User: The target is a DUF1643 domain-containing protein from Mycobacterium: MPDQLAIDVGSGAGAHISTCGTYRYRLWRQWDTTKPLLGWVMLNPATADAQTDDPTIRRCKGFARNWGYGGIVVRNLFALRSTAPAALDDHPAPIGPDNDTELMLCHEQPVTVMAWGAFAPRKRAQAVARLLWDNYTAHPDTGRLAVLGWTASRMPRHPLYVPAATEPEYCDQTELFDGG

The starting binder is a nanobody: QVQLQESGGGTVQPGGSLKLSCSAAPERRLVLAASGWFRQAPGQEREFVAGINAVRGTTYYADSVKGRFTISRDNAMNAVYLQMNSVKAEDTAVYYCAASLLPGNLRDESGYLYWGQGTQVTVSS

Computed backbone of the complex, before any changes:
């Protein structure tokens, strides 16, 4: 387990990064503390950190603002920080030891948007979709899973590949599990 | 479970006016990004009446009520209203308040997660 956490660095921004710097388990941005945060699950962390946004994080913030939320919390299928897709295949532990525990906190947000894109490994994507679904089902007063839409391969669309005006869709069990 | 509570239903004469209200339980901190009103007459499917995007304030109406009904929202009270003017016999129905955590297709029932129990509106002489 990581023995150090990066926490709120001011202005409602922060990230949970492992002591060795290899894994980012959580990133958050909060602009209105009177409103809940919108959850996101994407493929893996790229360049965004506790203070610095990348294009994906900026787009997630835009959706959340347009939908009336006060911030975002970002989690991932894999906690391994990398901009190179091949790194997920080459690394011996791309998920990260604390990542599934972090993903099980998704119920803290009233909505979690799955948005990992077409290139996610199918077995990992299915495992995480099951984990998220079971987590919300165990906490029925807390919320729902959603997507920005589905790719041709039935993967949740990534926020950079849809128009900014895209409206989200709630997920149900059939869409997540019975179609495959 | 989020509970929506409608009020303001009752009997009204043709050509009259009535205002429906809907509120969410105040103890639950939620973003209600979309709200709507649906209605169901006996023996009919539930149909869309009006919807509102809570952030942008954009409103949508079924053709049968456009110009006669007005949906509005009080964000401070977390309440949604339906002002019904120039009512007709065809407006007789149970009216349901609906809400969603996300914006979406405001005209379709599938865009809404939470529903009230309904309030009866009867238009009669």
């Amino acid at each position: 387990m990581p023995d150090q956490l990066a926490i709120d660095v001011g202005s409602g921004a922060g990230a949970h990064i492992s002591t060795c710097g290899t894994y980012r388990y959580r990133l958050w941005r909060q602009w209105d503390t009177t409103k809940p945060l919108l959850g996101w699950v994407m493929l893996n962390p790229a360049t965004a950190d506790a203070q610095t946004d990348d294009p994906t994080i900026r787009r997630c913030k835009g959706f959340a603002r347009n939908w009336g939320y006060g911030g975002i919390v970002v989690r991932n299928l894999f906690a391994l920080r990398s901009t190179a897709p091949a790194a997920l295949d080459d690394h011996p532990a791309p998920i990260g030891p604390d990542n599934d525990t972090e993903l099980m906190l998704c119920h803290e947000q009233p909505v979690t948007v799955m948005a990992w894109g077409a290139f996610a490994p199918r077995k990992r994507a299915q495992a995480v979709a099951r984990l998220l679904w079971d987590n919300y089902t165990a906490h029925p007063d807390t919320g729902r899973l959603a997507v920005l839409g589905w790719t041709a391969s039935r993967m949740p669309r990534h926020p950079l590949y849809v128009p900014a005006a895209t409206e989200p869709e709630y997920c149900d069990q059939t869409e997540l599990f019975d179609g495959g | 479970q989020v509970q929506l509570q409608e009020s303001g239903g009752g009997t009204v004469q043709p050509g009259g006016s009535l205002k429906l209200s809907c509120s969410a339980a105040p103890e639950r901190r939620l973003v209600l990004a979309a709200s709507g009103w649906f209605r169901q007459a006996p023996g009919q499917e539930r149909e869309f009446v009006a919807g509102i995007n809570a952030v942008r304030g954009t409103t949508y109406y079924a053709d049968s009520v456009k110009g006669r009904f007005t949906i509005s929202r009080d964000n401070a009270m977390n309440a949604v209203y339906l002002q019904m003017n120039s009512v007709k016999a065809e407006d007789t129905a149970v009216y349901y308040c609906a809400a969603s955590l996300l914006p979406g297709n405001l005209r379709d029932e599938s865009g809404y997660l939470y529903w009230g129990q309904g309030t009866q509106v009867t238009v009669s002489s």

Where does it sit?

Reply: It covers target Trp67, Gly68 and Tyr69, where a helix runs into a loop, and a largely nonpolar surface including Pro36, Pro110, Val111, Pro168 and Tyr170. The nanobody reaches these with Val31 in CDR1, Val55 in CDR2, and residues 100 to 103 and Leu113 in CDR3. Numbering is sequential along each chain, not an antibody scheme. All structures and binding changes here are computed rather than measured.

User: Call the running best the parent sequence. True or false: V31I with G104H would cost it some predicted binding.

Reply: True, the model predicts a loss. Binder Val31 rests against target Pro36, Gly68 and Tyr69, whereas isoleucine keeps only Pro36. Binder Arg29 also loses a hydrogen bond to the backbone of target Thr33. In CDR3, His104 only grazes target Glu167, as glycine does. A poorer CDR1 fit is plausible, but the swaps are not separated. Neither is kept.

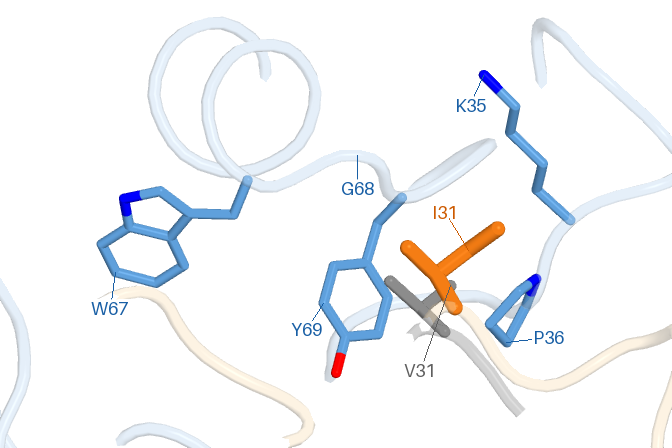
V31I beside target Pro36, Gly68 and Tyr69, with the old side chain gray, the new one orange and target residues blue. These views use one predicted model apiece and draw its polar contacts as dashes; only those that persist from model to model count as bonds in the text.

User: True or false: G111S would boost the binder's predicted affinity.

Reply: False; predicted affinity falls sharply. Binder Gly111 in CDR3 just brushes target Tyr170, and the mutant has no reliable placement. So light a contact does not explain so large a loss. The parent sequence stands.

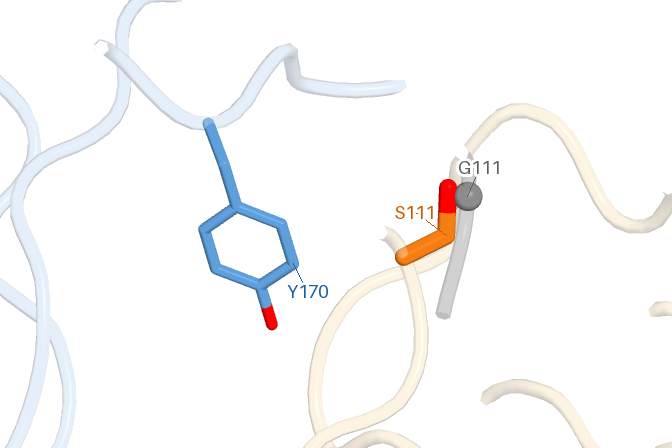
G111S near target Tyr170.

User: Would you expect V31L with L113Q to help the binder engage the target?

Reply: No, the pair is predicted to hinder engagement severely. In the parent sequence, Leu113 lies against target Arg144 and Tyr170, and Val31 against the Pro36 patch. Glutamine puts a polar amide in place of a nonpolar tip, while leucine reshapes position 31. With no trustworthy complex to inspect, either could be responsible, and both are dropped.

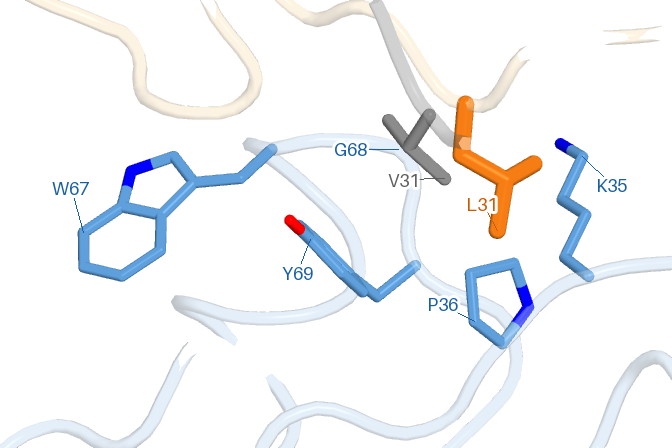
V31L laid onto the parent's pose, near target Pro36, Gly68 and Tyr69.

User: True or false: V31L alone would cost some predicted binding.

Reply: True, and the computed loss is large. The model cannot settle on a bound arrangement even with binder Leu113 intact. Leucine branches farther from the backbone than valine, which may fit poorly against target Pro36, Gly68 and Tyr69. Being hydrophobic is apparently not enough, and valine stays.

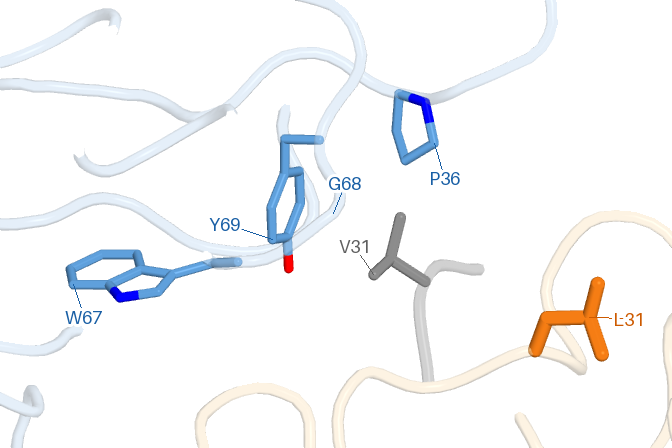
V31L superimposed on the parent's pose, with target Pro36, Trp67, Gly68 and Tyr69.

User: True or false: S35M would raise the modelled affinity.

Reply: True, modelled affinity goes up. Neither serine nor methionine at this CDR1 position touches the target consistently. Elsewhere, binder Val55 gains contact with target Gly68, and binder Arg29 loses its hydrogen bond to target Thr33. Methionine may adjust the loops by packing within the nanobody, though that is an inference. This mutant becomes the parent sequence.

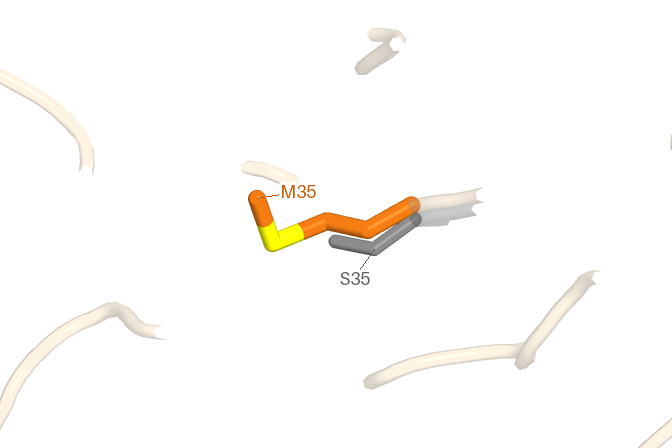
S35M, with no target residue near enough to draw.

User: Would you expect L102V, P103F and L113M together to help?

Reply: No, they are predicted to hinder engagement badly, leaving no dependable pose. Binder Leu102 nestles among target Trp67, Val111, Pro168 and Tyr170, and valine has less reach. Binder Pro103 meets target Trp67, and phenylalanine adds bulk while removing proline's backbone restraint. Methionine at 113 is more flexible than leucine. Any of these could unsettle CDR3, and none is kept.

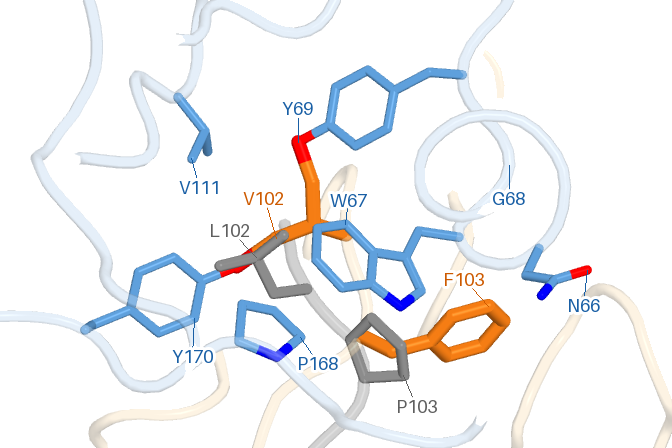
L102V and P103F among target Trp67, Val111, Pro168 and Tyr170.

User: True or false: D108R with G111S would cost some predicted binding.

Reply: False; it gains binding in the model. Binder position 108 in CDR3 reverses charge, with no lasting target contact before or after, and Ser111 skims target Tyr170 as glycine does. The contacts leave the gain unexplained. G111S fares very poorly alone in the starting design, so its effect seems to depend on context, perhaps Arg108 or Met35. Both swaps join the parent sequence.

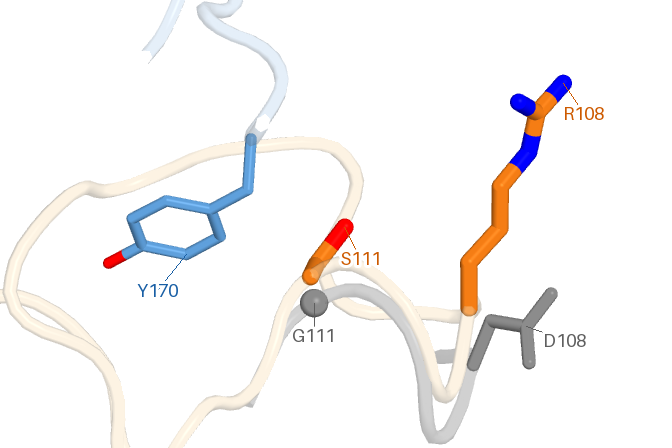
G111S and D108R, shown with target Tyr170.

User: True or false: R29G, V31F and A54L would boost predicted affinity.

Reply: True, predicted affinity rises. Binder Phe31 meets the same target residues as valine, Pro36, Gly68 and Tyr69, and its flat ring may cover them better. In CDR1, Gly29 gives up arginine's glancing contacts with target Thr34 and Pro36. In CDR2, position 54 still has no stable contact, but neighbouring Val55 regains the packing against target Trp67 seen in the starting design. No swap can be credited alone, and all three enter the parent sequence.

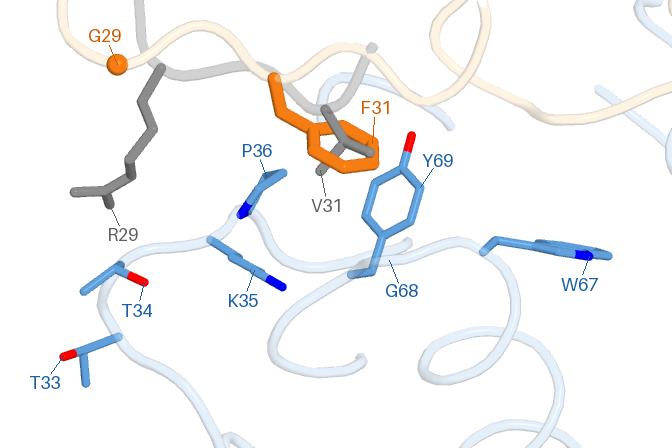
V31F and R29G near target Thr34, Pro36, Gly68 and Tyr69.

User: Would you expect F31L, G104R and L113Q to improve engagement?

Reply: No, predicted engagement is far poorer, and the binder's placement becomes uncertain. The mutant removes the ring facing target Pro36, puts a long cation near target Glu167 and Pro168, and makes binder position 113 polar. Arginine near glutamate sounds attractive, but any benefit is hidden in this combination. The parent sequence is unchanged.

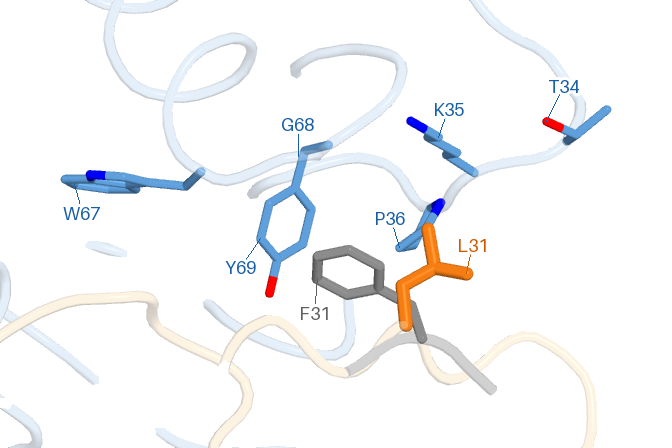
F31L laid onto the parent's pose, beside target Pro36, Gly68 and Tyr69.

User: True or false: S100W, L101H and L102V would cost some modelled binding.

Reply: True, much of the modelled binding is lost, and no credible complex emerges. In the parent sequence, Ser100 hydrogen-bonds to target Tyr170. Binder Leu101 makes backbone hydrogen bonds with target Tyr69 and Tyr170 while contacting Pro110 and Val111, and binder Leu102 adds a backbone bond to Tyr170. Enlarging the first, making the second polar and shortening the third probably disrupts this close fit. None carries forward.

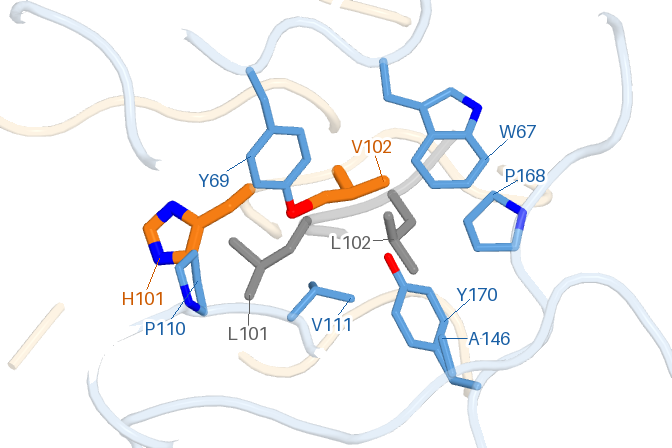
L102V and L101H among target Tyr69, Pro110, Val111 and Tyr170.

User: True or false: F31H, V55I and L102F would increase computed affinity.

Reply: False; computed affinity drops steeply. Histidine offers target Pro36 and Tyr69 a smaller, more polar ring, isoleucine adds bulk by target Trp67 and Gly68, and phenylalanine may crowd the space binder Leu102 fills. These remain guesses because the mutant cannot be placed reliably. The parent sequence stays.

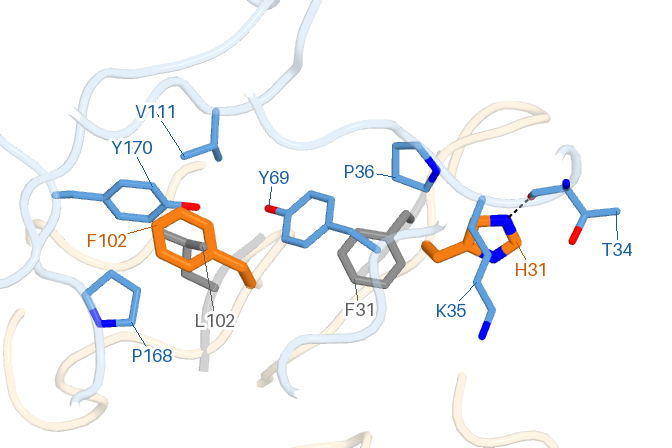
L102F and F31H with target Pro36, Tyr69, Val111 and Tyr170.

User: Would you expect V55Y, L101W and L113Q to help the binder engage?

Reply: No, they are expected to hinder it greatly. Large aromatics replace binder Val55, which lies on target Trp67 and Gly68, and binder Leu101, which lies on target Pro110 and Val111. Glutamine again replaces the leucine beside target Arg144. Crowding or lost nonpolar contact could explain the lack of a convincing pose. The mutant is set aside.

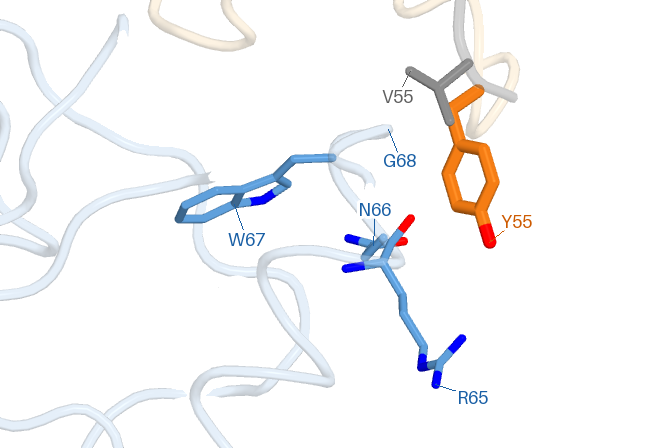
V55Y beside target Arg65, Asn66, Trp67 and Gly68.

User: True or false: F31L with L113D would cost some predicted binding.

Reply: True, the predicted loss is heavy, with no well-defined complex. Aspartate could in principle pair with target Arg144, but it removes the hydrocarbon surface resting on that residue and Tyr170. Leucine at binder position 31 already fares poorly alone in the starting design, so aspartate's share is unclear. Neither is kept.

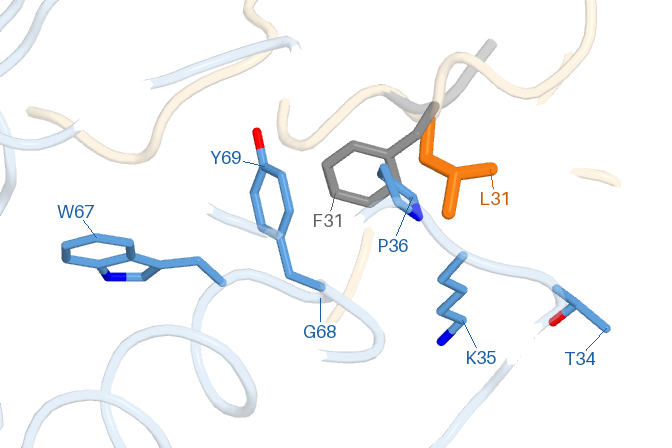
F31L overlaid on the parent's pose, near target Pro36, Gly68 and Tyr69.

User: True or false: L102I would boost predicted affinity.

Reply: False; predicted affinity stays about level. Isoleucine keeps the contacts with target Val111, Pro168 and Tyr170 and the backbone hydrogen bond to Tyr170, but no longer reaches Trp67. That suggests this particular Trp67 contact is dispensable. With no clear gain, the parent sequence keeps leucine.

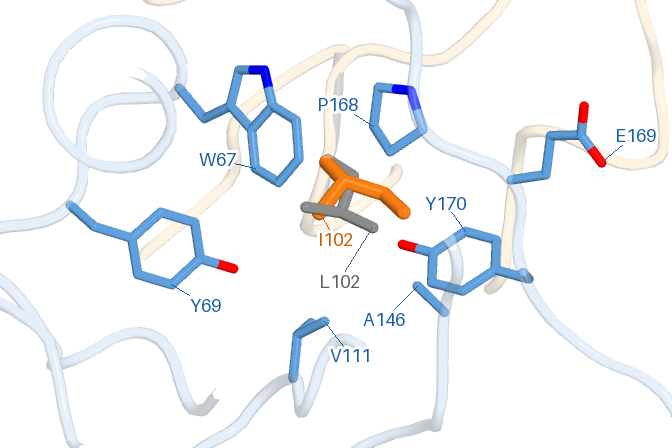
L102I among target Trp67, Val111, Pro168 and Tyr170.

User: Would you expect L101W with L102I to help engagement?

Reply: No, modelled engagement is much worse. The backbone hydrogen bonds survive, and Ile102 makes the contacts it makes as a lone swap. Binder Trp101, however, keeps target Pro110 while losing Val111, and the binder shifts on the target. Since L102I alone is roughly neutral, tryptophan's bulk is the likely cause, at least beside isoleucine. The parent sequence holds.

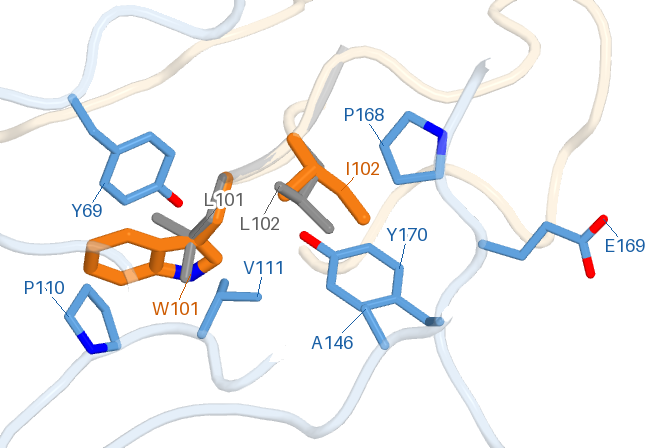
L102I and L101W near target Tyr69, Pro110, Val111 and Tyr170.

User: Which design ranks highest overall?

Reply: The one carrying R29G, V31F, S35M, A54L, D108R and G111S. It has a confidently modelled interface and is predicted to bind far better than the start: QVQLQESGGGTVQPGGSLKLSCSAAPERGLFLAAMGWFRQAPGQEREFVAGINLVRGTTYYADSVKGRFTISRDNAMNAVYLQMNSVKAEDTAVYYCAASLLPGNLRRESSYLYWGQGTQVTVSS

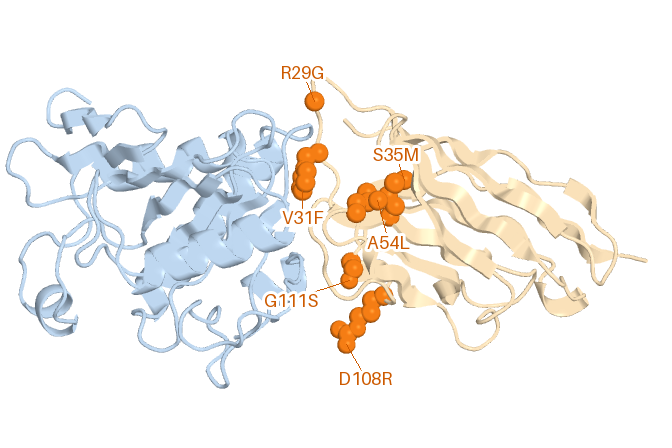
The whole final complex, with the target pale blue, the binder pale orange and side chains that differ from the start as orange spheres.

User: What does this target want from a binder?

Reply: The predictions favor a CDR3 that hydrogen-bonds to target Tyr69 and Tyr170 and surrounds those bonds with medium-sized nonpolar side chains. On the binder, that means a small polar Ser100, leucine at 101, leucine or isoleucine at 102, Pro103 against target Trp67, and Leu113 against target Arg144 and Tyr170. Binder Phe31 covers the target's Pro36 patch, and compact Val55 meets its Trp67 and Gly68. Met35 helps without steady contact.

They disfavor leucine at binder position 31 and probably tryptophan at 101. Replacing Leu113 or enlarging 55, 100 or 103 also looks risky, although those swaps appear only in combinations. Across this site, shape seems to matter as much as hydrophobicity.